# Reading a nanobody interface on ribosome-binding factor A

The target is ribosome-binding factor A from Bryobacterales, a protein that helps the small ribosomal subunit mature. The site is a largely helical surface, rich in charged side chains and bordered by a strand and loops.

Target sequence: MDELRTRRVSETMREELSELIRFESSDPRLAEVDVTEVIVASDLRRADVLVSLPPGEAARQAALEGLEHARGYLKRQLAQRIDVHRMPELRFVPDSETSGAPLGRLLRRIRRGRPREDAPGKPE

Starting nanobody: QVKLEESGGGLVQAGGSLRLSCAASGSISSFNYMGWFRQAPGKEREFVADISLRRGITYYADSVKGRFTIYRDNYKNTVYLQMNSLKPEDTAVYYCNAHDRRSFKDYWGQGTQVTVSS

The two are predicted to dock like this:
Amino acid sequence: MDELRTRRVSETMREELSELIRFESSDPRLAEVDVTEVIVASDLRRADVLVSLPPGEAARQAALEGLEHARGYLKRQLAQRIDVHRMPELRFVPDSETSGAPLGRLLRRIRRGRPREDAPGKPE
Amino acid sequence: QVKLEESGGGLVQAGGSLRLSCAASGSISSFNYMGWFRQAPGKEREFVADISLRRGITYYADSVKGRFTIYRDNYKNTVYLQMNSLKPEDTAVYYCNAHDRRSFKDYWGQGTQVTVSS
Repeated sequence: MDELRTRRVSETMREELSELIRFESSDPRLAEVDVTEVIVASDLRRADVLVSLPPGEAARQAALEGLEHARGYLKRQLAQRIDVHRMPELRFVPDSETSGAPLGRLLRRIRRGRPREDAPGKPE
Repeated sequence: QVKLEESGGGLVQAGGSLRLSCAASGSISSFNYMGWFRQAPGKEREFVADISLRRGITYYADSVKGRFTIYRDNYKNTVYLQMNSLKPEDTAVYYCNAHDRRSFKDYWGQGTQVTVSS
């Protein structure tokens, strides 16, 4: 899978997983989990799902356990929403919460090799 | 029904600038990318730039990095391509492209001609 397609599949998976976790999971351990980035391998065998976890060791551990428990369900739901020839295995990876800037977002900017300019005059 | 309407193409001398616009309308709520491809005579259509609509993350082909800037207007569902330092090699039909994350399908505009004279 080429770089453009891999990047677009990765972002699509991030959006769909975010929606599944935020709005369609009944597991209370996932209530404060956010998907910050998805990095899909070019062969579609694995997707690293970077997640922001609630503060505190107990809540963090509960969130990770909830994600592992839900992994099969999330993969099945994702397979119904995304048209890819192979649905990757999901690997949940904690993202940095230091300074409120997720590491995955920073790493994506570095890999592009240049300063990214946001659209002029467009508020977030 | 989805409609992608390009504008802003034309004839410009080398070193000049143009701004392309693509306005999206219709059933577009599930679009997650908009961007631009181009096709020169006798060549395959090639990627130029895109922007993620939720996060504003931009990506550029190597051939246009530093010269082209993609950005969006959230109020008008419009994406712009600012093309600076244009070269004769940039001469092509430029196509607006949008990706729908729910149908997993791409949509295309009809294209706008950009011609850069030496």

All structures and binding outcomes here are computed, not measured. Residues are numbered sequentially along each chain, without an antibody numbering scheme. Every change is in the binder, and each variant is built on and compared with the template, the best design so far.

## 1. p.Tyr33Phe

Suppose p.Tyr33Phe is present in CDR1. Does the nanobody become a poorer binder?

Result: No, it is predicted to be a better one. Both rings pack against target Arg8 and Glu11, while binder Arg101 loses its packing on target Glu15. The tyrosine hydroxyl has no evident partner, so removing it may spare the cost of burying a polar group. This variant becomes the template.

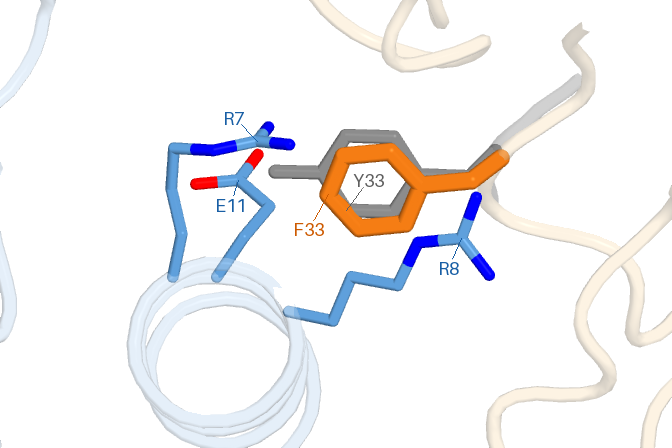
The p.Tyr33Phe change beside target Arg7, Arg8 and Glu11, with the old side chain gray, the new one orange and target residues blue. Here and below, any dashes link polar atoms that lie close in one sampled model; the text goes by what most predictions agree on, which may be fewer bonds.

## 2. p.Asn32Ser and p.Phe33His

Are p.Asn32Ser and p.Phe33His, both in CDR1, likely to reinforce the interaction?

Result: No, they likely undermine it severely. Asn32 hydrogen-bonds to target Thr12 and Glu15, whereas the shorter serine only grazes Thr12. His33 still packs on target Arg8 but trades packing on Glu11 for a hydrogen bond. The pose shifts, and despite new contacts elsewhere, binder Arg55 loses its salt bridges to target Glu11 and Glu37. Either change could be responsible, and neither is kept.

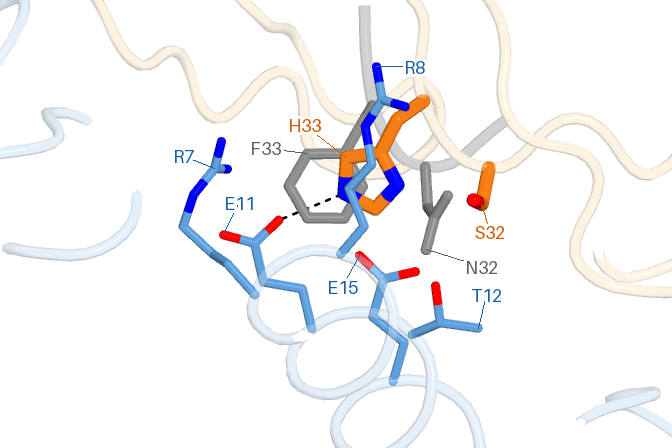
The p.Asn32Ser and p.Phe33His changes near target Arg8, Glu11, Thr12 and Glu15.

## 3. p.Arg54Val

Does the CDR2 variant p.Arg54Val bind more or less avidly than the template?

Result: More avidly, by prediction. Arginine hardly reaches target Glu15, while valine packs against it. A compact nonpolar group may suit the hydrocarbon stem of this glutamate. The binder repositions, its Arg101 gaining packing on target Thr12, Glu15 and Glu16, and its Asp106 losing a salt bridge to target Arg8. Val54 joins the template.

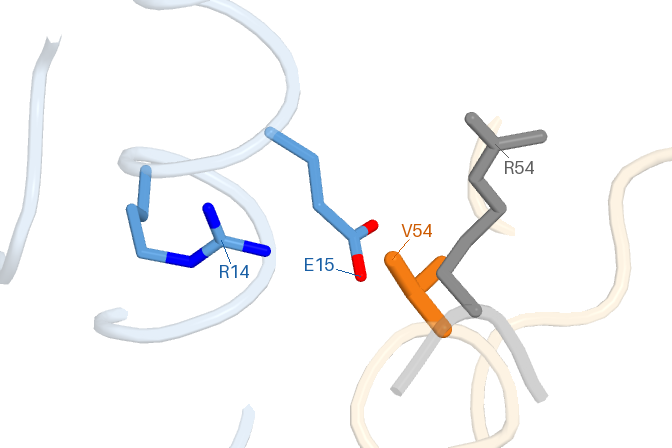
The p.Arg54Val change beside target Arg14 and Glu15.

## 4. p.Ile57Ser

True or false: p.Ile57Ser in CDR2 strengthens binding.

Result: False; predicted binding gets much weaker. Neither side chain touches the target consistently, so direct contacts do not explain the loss. The pose moves, and binder Arg101 stops packing on target Thr12. Isoleucine might support the shape of CDR2, and it stays.

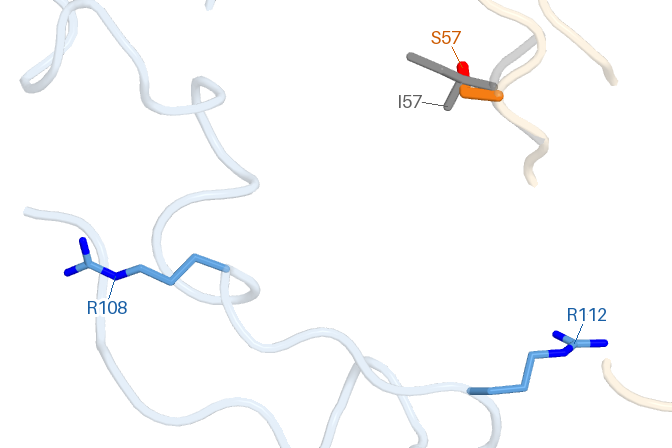
The p.Ile57Ser change, shown with target Arg108 and Arg112.

## 5. p.His99Phe and p.Phe104Leu

Suppose CDR3 carries p.His99Phe and p.Phe104Leu. Is the binder poorer for it?

Result: No, the model makes it better. His99 only brushes the target, whereas Phe99 packs on target Arg8. Phe104 rests on target Ile82 and Asp83; Leu104 instead packs on Thr12, Asp83 and Val84, and its backbone hydrogen-bonds to target Arg5.

In the shifted pose, binder Arg102 forms a backbone-to-backbone hydrogen bond with target Asp83, and binder Asp106 regains target Arg8, although binder Arg101 loses some packing. CDR3 seems to seat better, but the credit cannot be divided. Both changes enter the template.

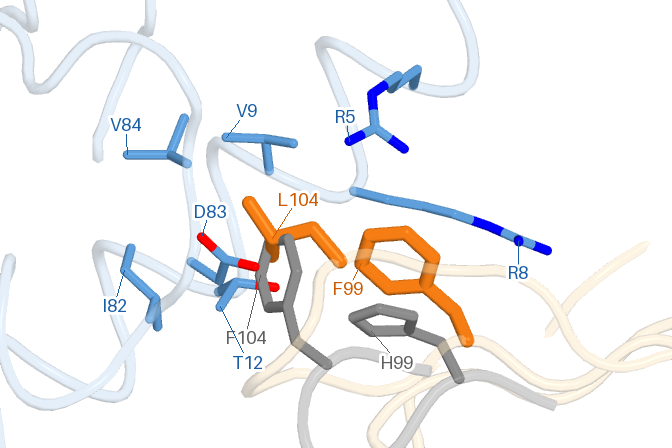
The p.His99Phe and p.Phe104Leu changes among target Arg5, Arg8, Thr12, Ile82, Asp83 and Val84.

## 6. p.Ser103Thr

Is p.Ser103Thr in CDR3 likely to reinforce the interaction?

Result: No, it likely leaves it as is. Serine and threonine both just skim target Asp83, so the extra methyl group seems to have little to do. Binder Leu104 picks up packing on target Ile82 without evident benefit. The template keeps serine.

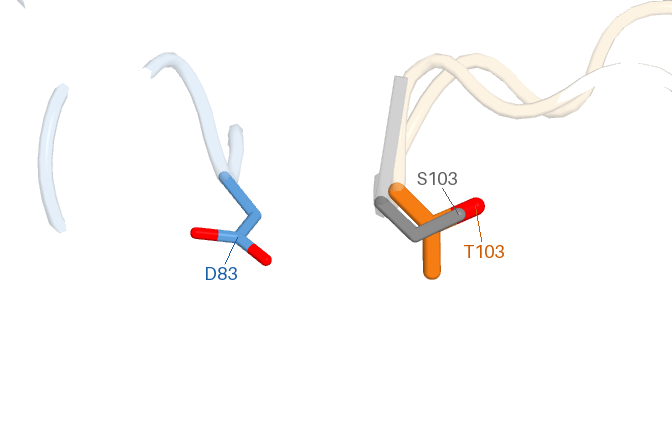
The p.Ser103Thr change beside target Asp83.

## 7. p.Phe33Pro

Does the CDR1 variant p.Phe33Pro bind more or less avidly than the template?

Result: Less avidly, in the model. Proline retains the packing on target Arg8 but not on Glu11. As the pose shifts, binder Asn32 loses its hydrogen bond to target Thr12, and binder Asn32 and Val54 both stop packing on target Glu15. Proline's short reach and constrained backbone could each contribute. Phe33 stays.

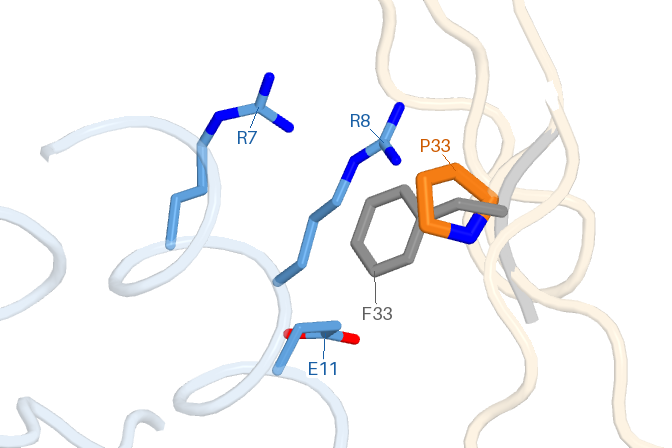
The p.Phe33Pro change beside target Arg7, Arg8 and Glu11.

## 8. p.Arg102Gly

True or false: p.Arg102Gly in CDR3 strengthens binding.

Result: False; computed binding is essentially unchanged. Arg102 bonds to target Asp83 backbone to backbone, and glycine does the same, which probably makes the side chain dispensable. The template is unaltered.

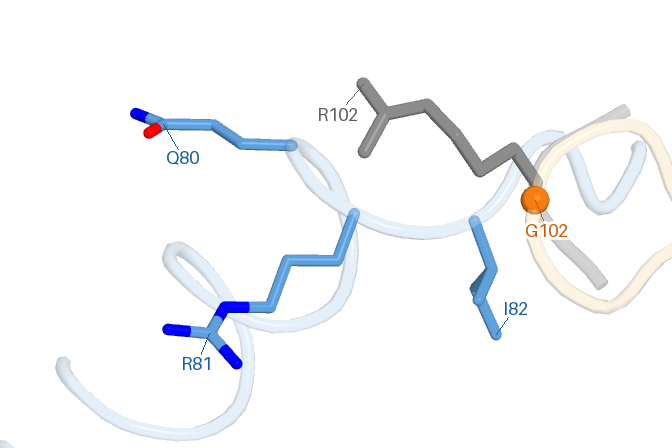
The p.Arg102Gly change near target Gln80, Arg81 and Ile82.

## 9. p.Tyr59Asn and p.Arg101Lys

Suppose we introduce p.Tyr59Asn in CDR2 and p.Arg101Lys in CDR3. Does the binder become poorer?

Result: No, it is expected to be about as good as before. Asn59 packs on target Arg7, as tyrosine does. Lys101 preserves arginine's salt bridges to target Glu15 and Glu16 and adds packing on Thr12. The pose adjusts, bringing binder Leu104 against target Val9 and Ile82. Both replacements appear to fill the old roles, though opposing effects could cancel. Neither is carried forward.

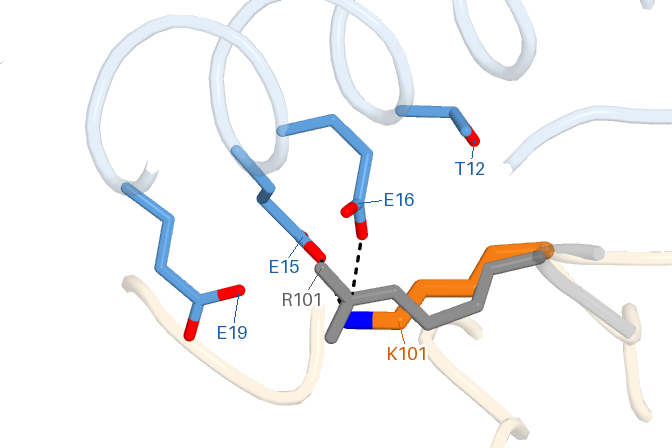
The p.Arg101Lys change beside target Thr12, Glu15, Glu16 and Glu19.

## 10. p.Arg55Glu

Is p.Arg55Glu in CDR2 likely to reinforce the interaction?

Result: No, it likely undermines it badly. Arg55 forms salt bridges with target Glu11 and Glu37 and packs on target Arg14 despite their like charges. Glutamate pairs instead with target Arg14 and Arg112, but sits near the negative Glu11. The pose shifts, and binder Leu104 loses its packing on target Asp83. The new salt bridges apparently cannot replace the old ones, so Arg55 stays.

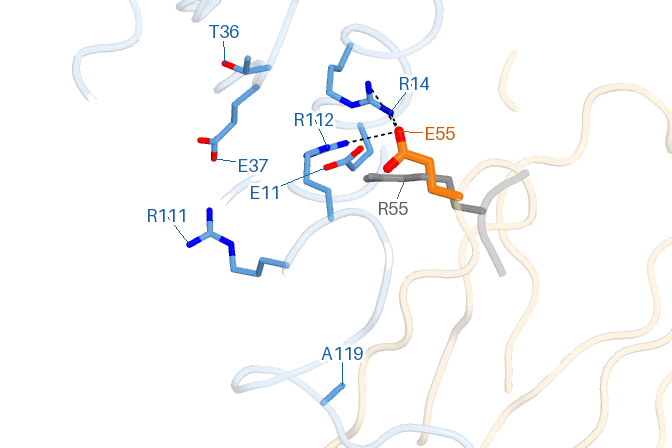
The p.Arg55Glu change among target Glu11, Arg14, Glu37 and Arg112.

## 11. p.Arg55Tyr

Does the p.Arg55Tyr variant bind more or less avidly than the template?

Result: Far less avidly, by prediction. Tyrosine packs on target Glu15 but gives up the bridges to Glu11 and Glu37, and binder Leu104 again loses target Asp83. Since a neutral residue also fares badly, repulsion alone seems insufficient to explain the glutamate result: the lost salt bridges are common to both. The template keeps arginine.

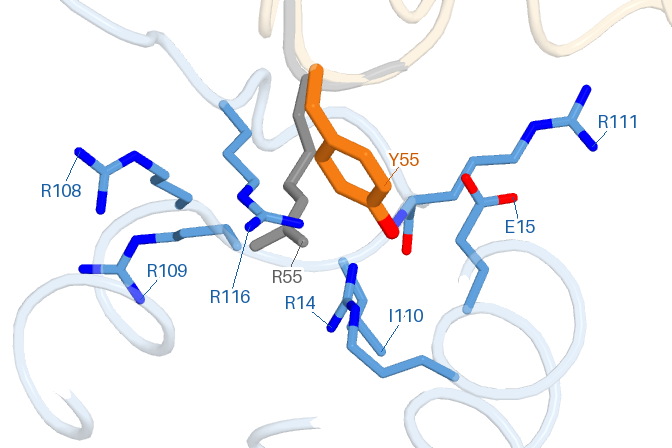
The p.Arg55Tyr change near target Arg14 and Glu15, with the old binder laid onto the new pose.

## 12. p.Asn32Asp

True or false: p.Asn32Asp in CDR1 strengthens binding.

Result: False; modelled binding weakens sharply. Aspartate keeps the hydrogen bond to target Thr12 but loses asparagine's hydrogen bond and packing with target Glu15. The two side chains are similar in shape, so the likely cause is replacing a hydrogen-bond donor with a negative charge beside that glutamate. Asn32 stays.

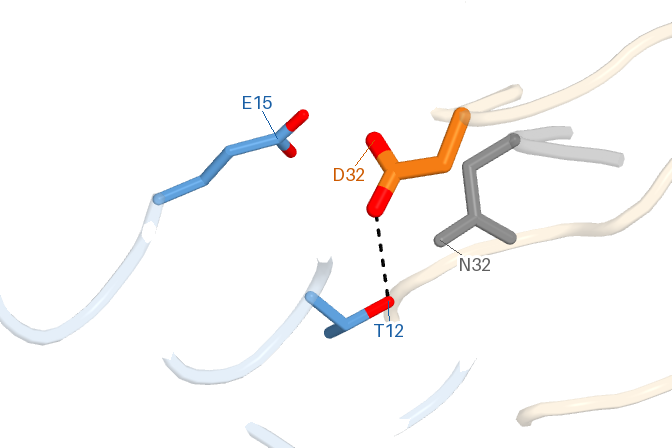
The p.Asn32Asp change beside target Thr12 and Glu15.

## 13. p.Phe33Tyr and p.Val54Arg

Suppose p.Phe33Tyr and p.Val54Arg restore the starting residues in CDR1 and CDR2. Is the binder poorer?

Result: Yes, it is predicted to be much poorer. Tyr33 packs on target Arg8 but not Glu11. Arg54 replaces valine's packing with salt bridges to target Glu15 and Glu19, while the pose shifts and binder Asn32 loses its hold on Glu15. This agrees with variants 1 and 3, and suggests that new salt bridges need not make up for a disturbed fit. Neither change is kept.

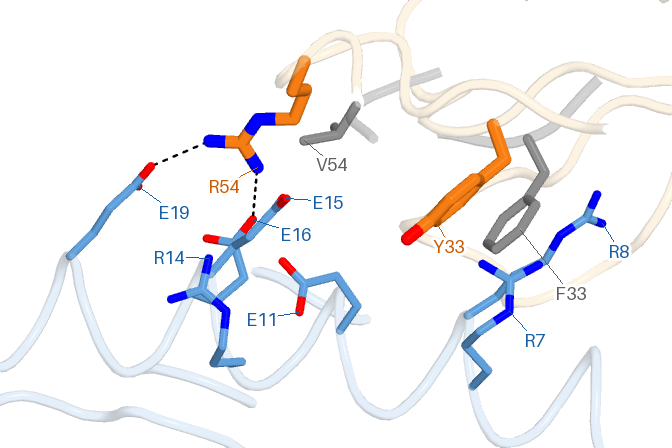
The p.Phe33Tyr and p.Val54Arg changes near target Arg8, Glu11, Glu15 and Glu19.

## 14. p.Asp50Asn and p.Asn97Gly

Are p.Asp50Asn in CDR2 and p.Asn97Gly in CDR3 likely to reinforce the interaction?

Result: No, they likely undermine it greatly. Asp50 forms salt bridges with target Arg7 and Arg8, whereas neutral Asn50 only packs on target Leu4. Asn97 hydrogen-bonds to target Arg8, and glycine makes no lasting contact. Stripping polar partners from these arginines plausibly explains the drop, though each change's share is unknown. The template stands.

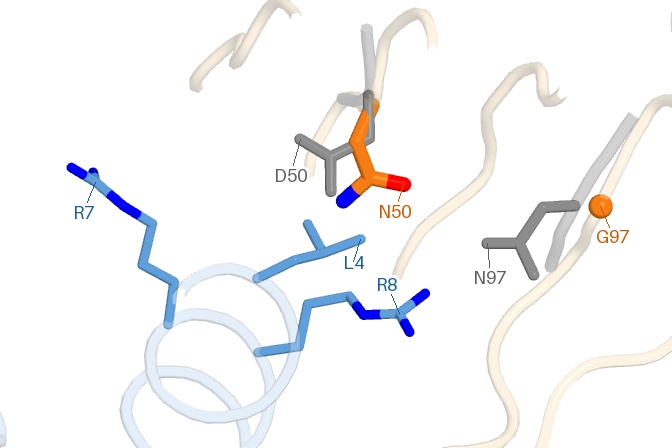
The p.Asp50Asn and p.Asn97Gly changes near target Leu4, Arg7 and Arg8.

## 15. p.Phe33Gln and p.Arg102Lys

With p.Phe33Gln in CDR1 and p.Arg102Lys in CDR3, does the variant bind more or less avidly than the template?

Result: Less avidly, as computed. Gln33 packs on target Arg8 and hydrogen-bonds to its backbone, but loses the ring's packing on Glu11. Binder Asp50 loses its bridge to target Arg7 and gains packing on Leu4. Lys102 keeps the backbone bond to target Asp83. Because position 102 tolerates even glycine, glutamine is the likelier cause, although it is not tested alone. Neither change is kept.

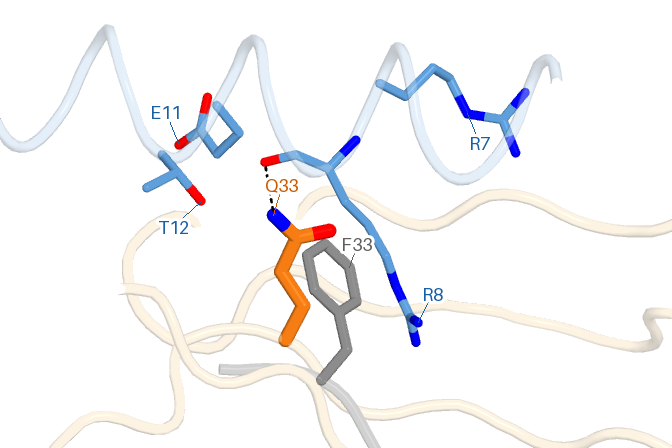
The p.Phe33Gln change beside target Arg7, Arg8, Glu11 and Thr12.

## The final design and what the target wants

The best design is variant 5, carrying p.Tyr33Phe, p.Arg54Val, p.His99Phe and p.Phe104Leu. It is predicted to bind far better than the starting nanobody, with a confidently modelled interface.

Final sequence: QVKLEESGGGLVQAGGSLRLSCAASGSISSFNFMGWFRQAPGKEREFVADISLVRGITYYADSVKGRFTIYRDNYKNTVYLQMNSLKPEDTAVYYCNAFDRRSLKDYWGQGTQVTVSS

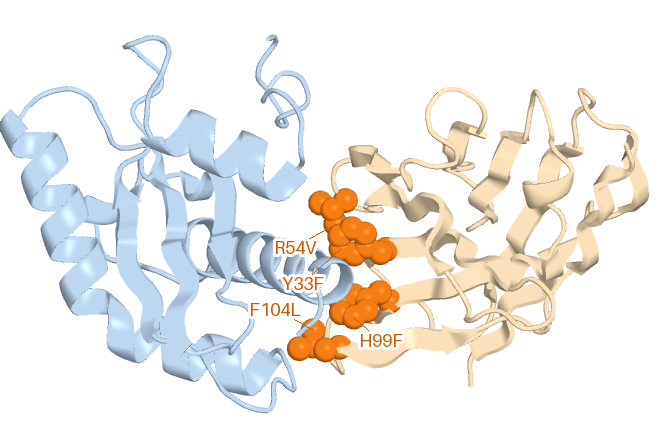
The final complex, with the target pale blue, the binder pale orange and side chains that differ from the start as orange spheres.

The predictions favor charge matched to each patch. Binder Asp50 faces target Arg7 and Arg8, with binder Asn97 and Asp106 also engaging Arg8. Binder Arg55 spans target Glu11 and Glu37, and a positive residue at binder position 101 meets target Glu15 and Glu16. Neutral Asn32 on the binder suits target Thr12 and Glu15.

They also favor nonpolar packing on this charged surface: binder Phe33 on target Arg8 and Glu11, Val54 on target Glu15, and the jointly tested Phe99 and Leu104 on target Arg8 and around Val84, respectively. Framework Phe37 and Phe47 cover target Leu4, though neither is varied. Binder positions 102 and 103 appear tolerant, as may be 59.

The predictions argue against an acid at binder position 32, giving up Phe33 or Arg55, returning arginine to 54, removing Asp50 and Asn97 together, and putting serine at 57, even though Ile57 has no steady contact with the target.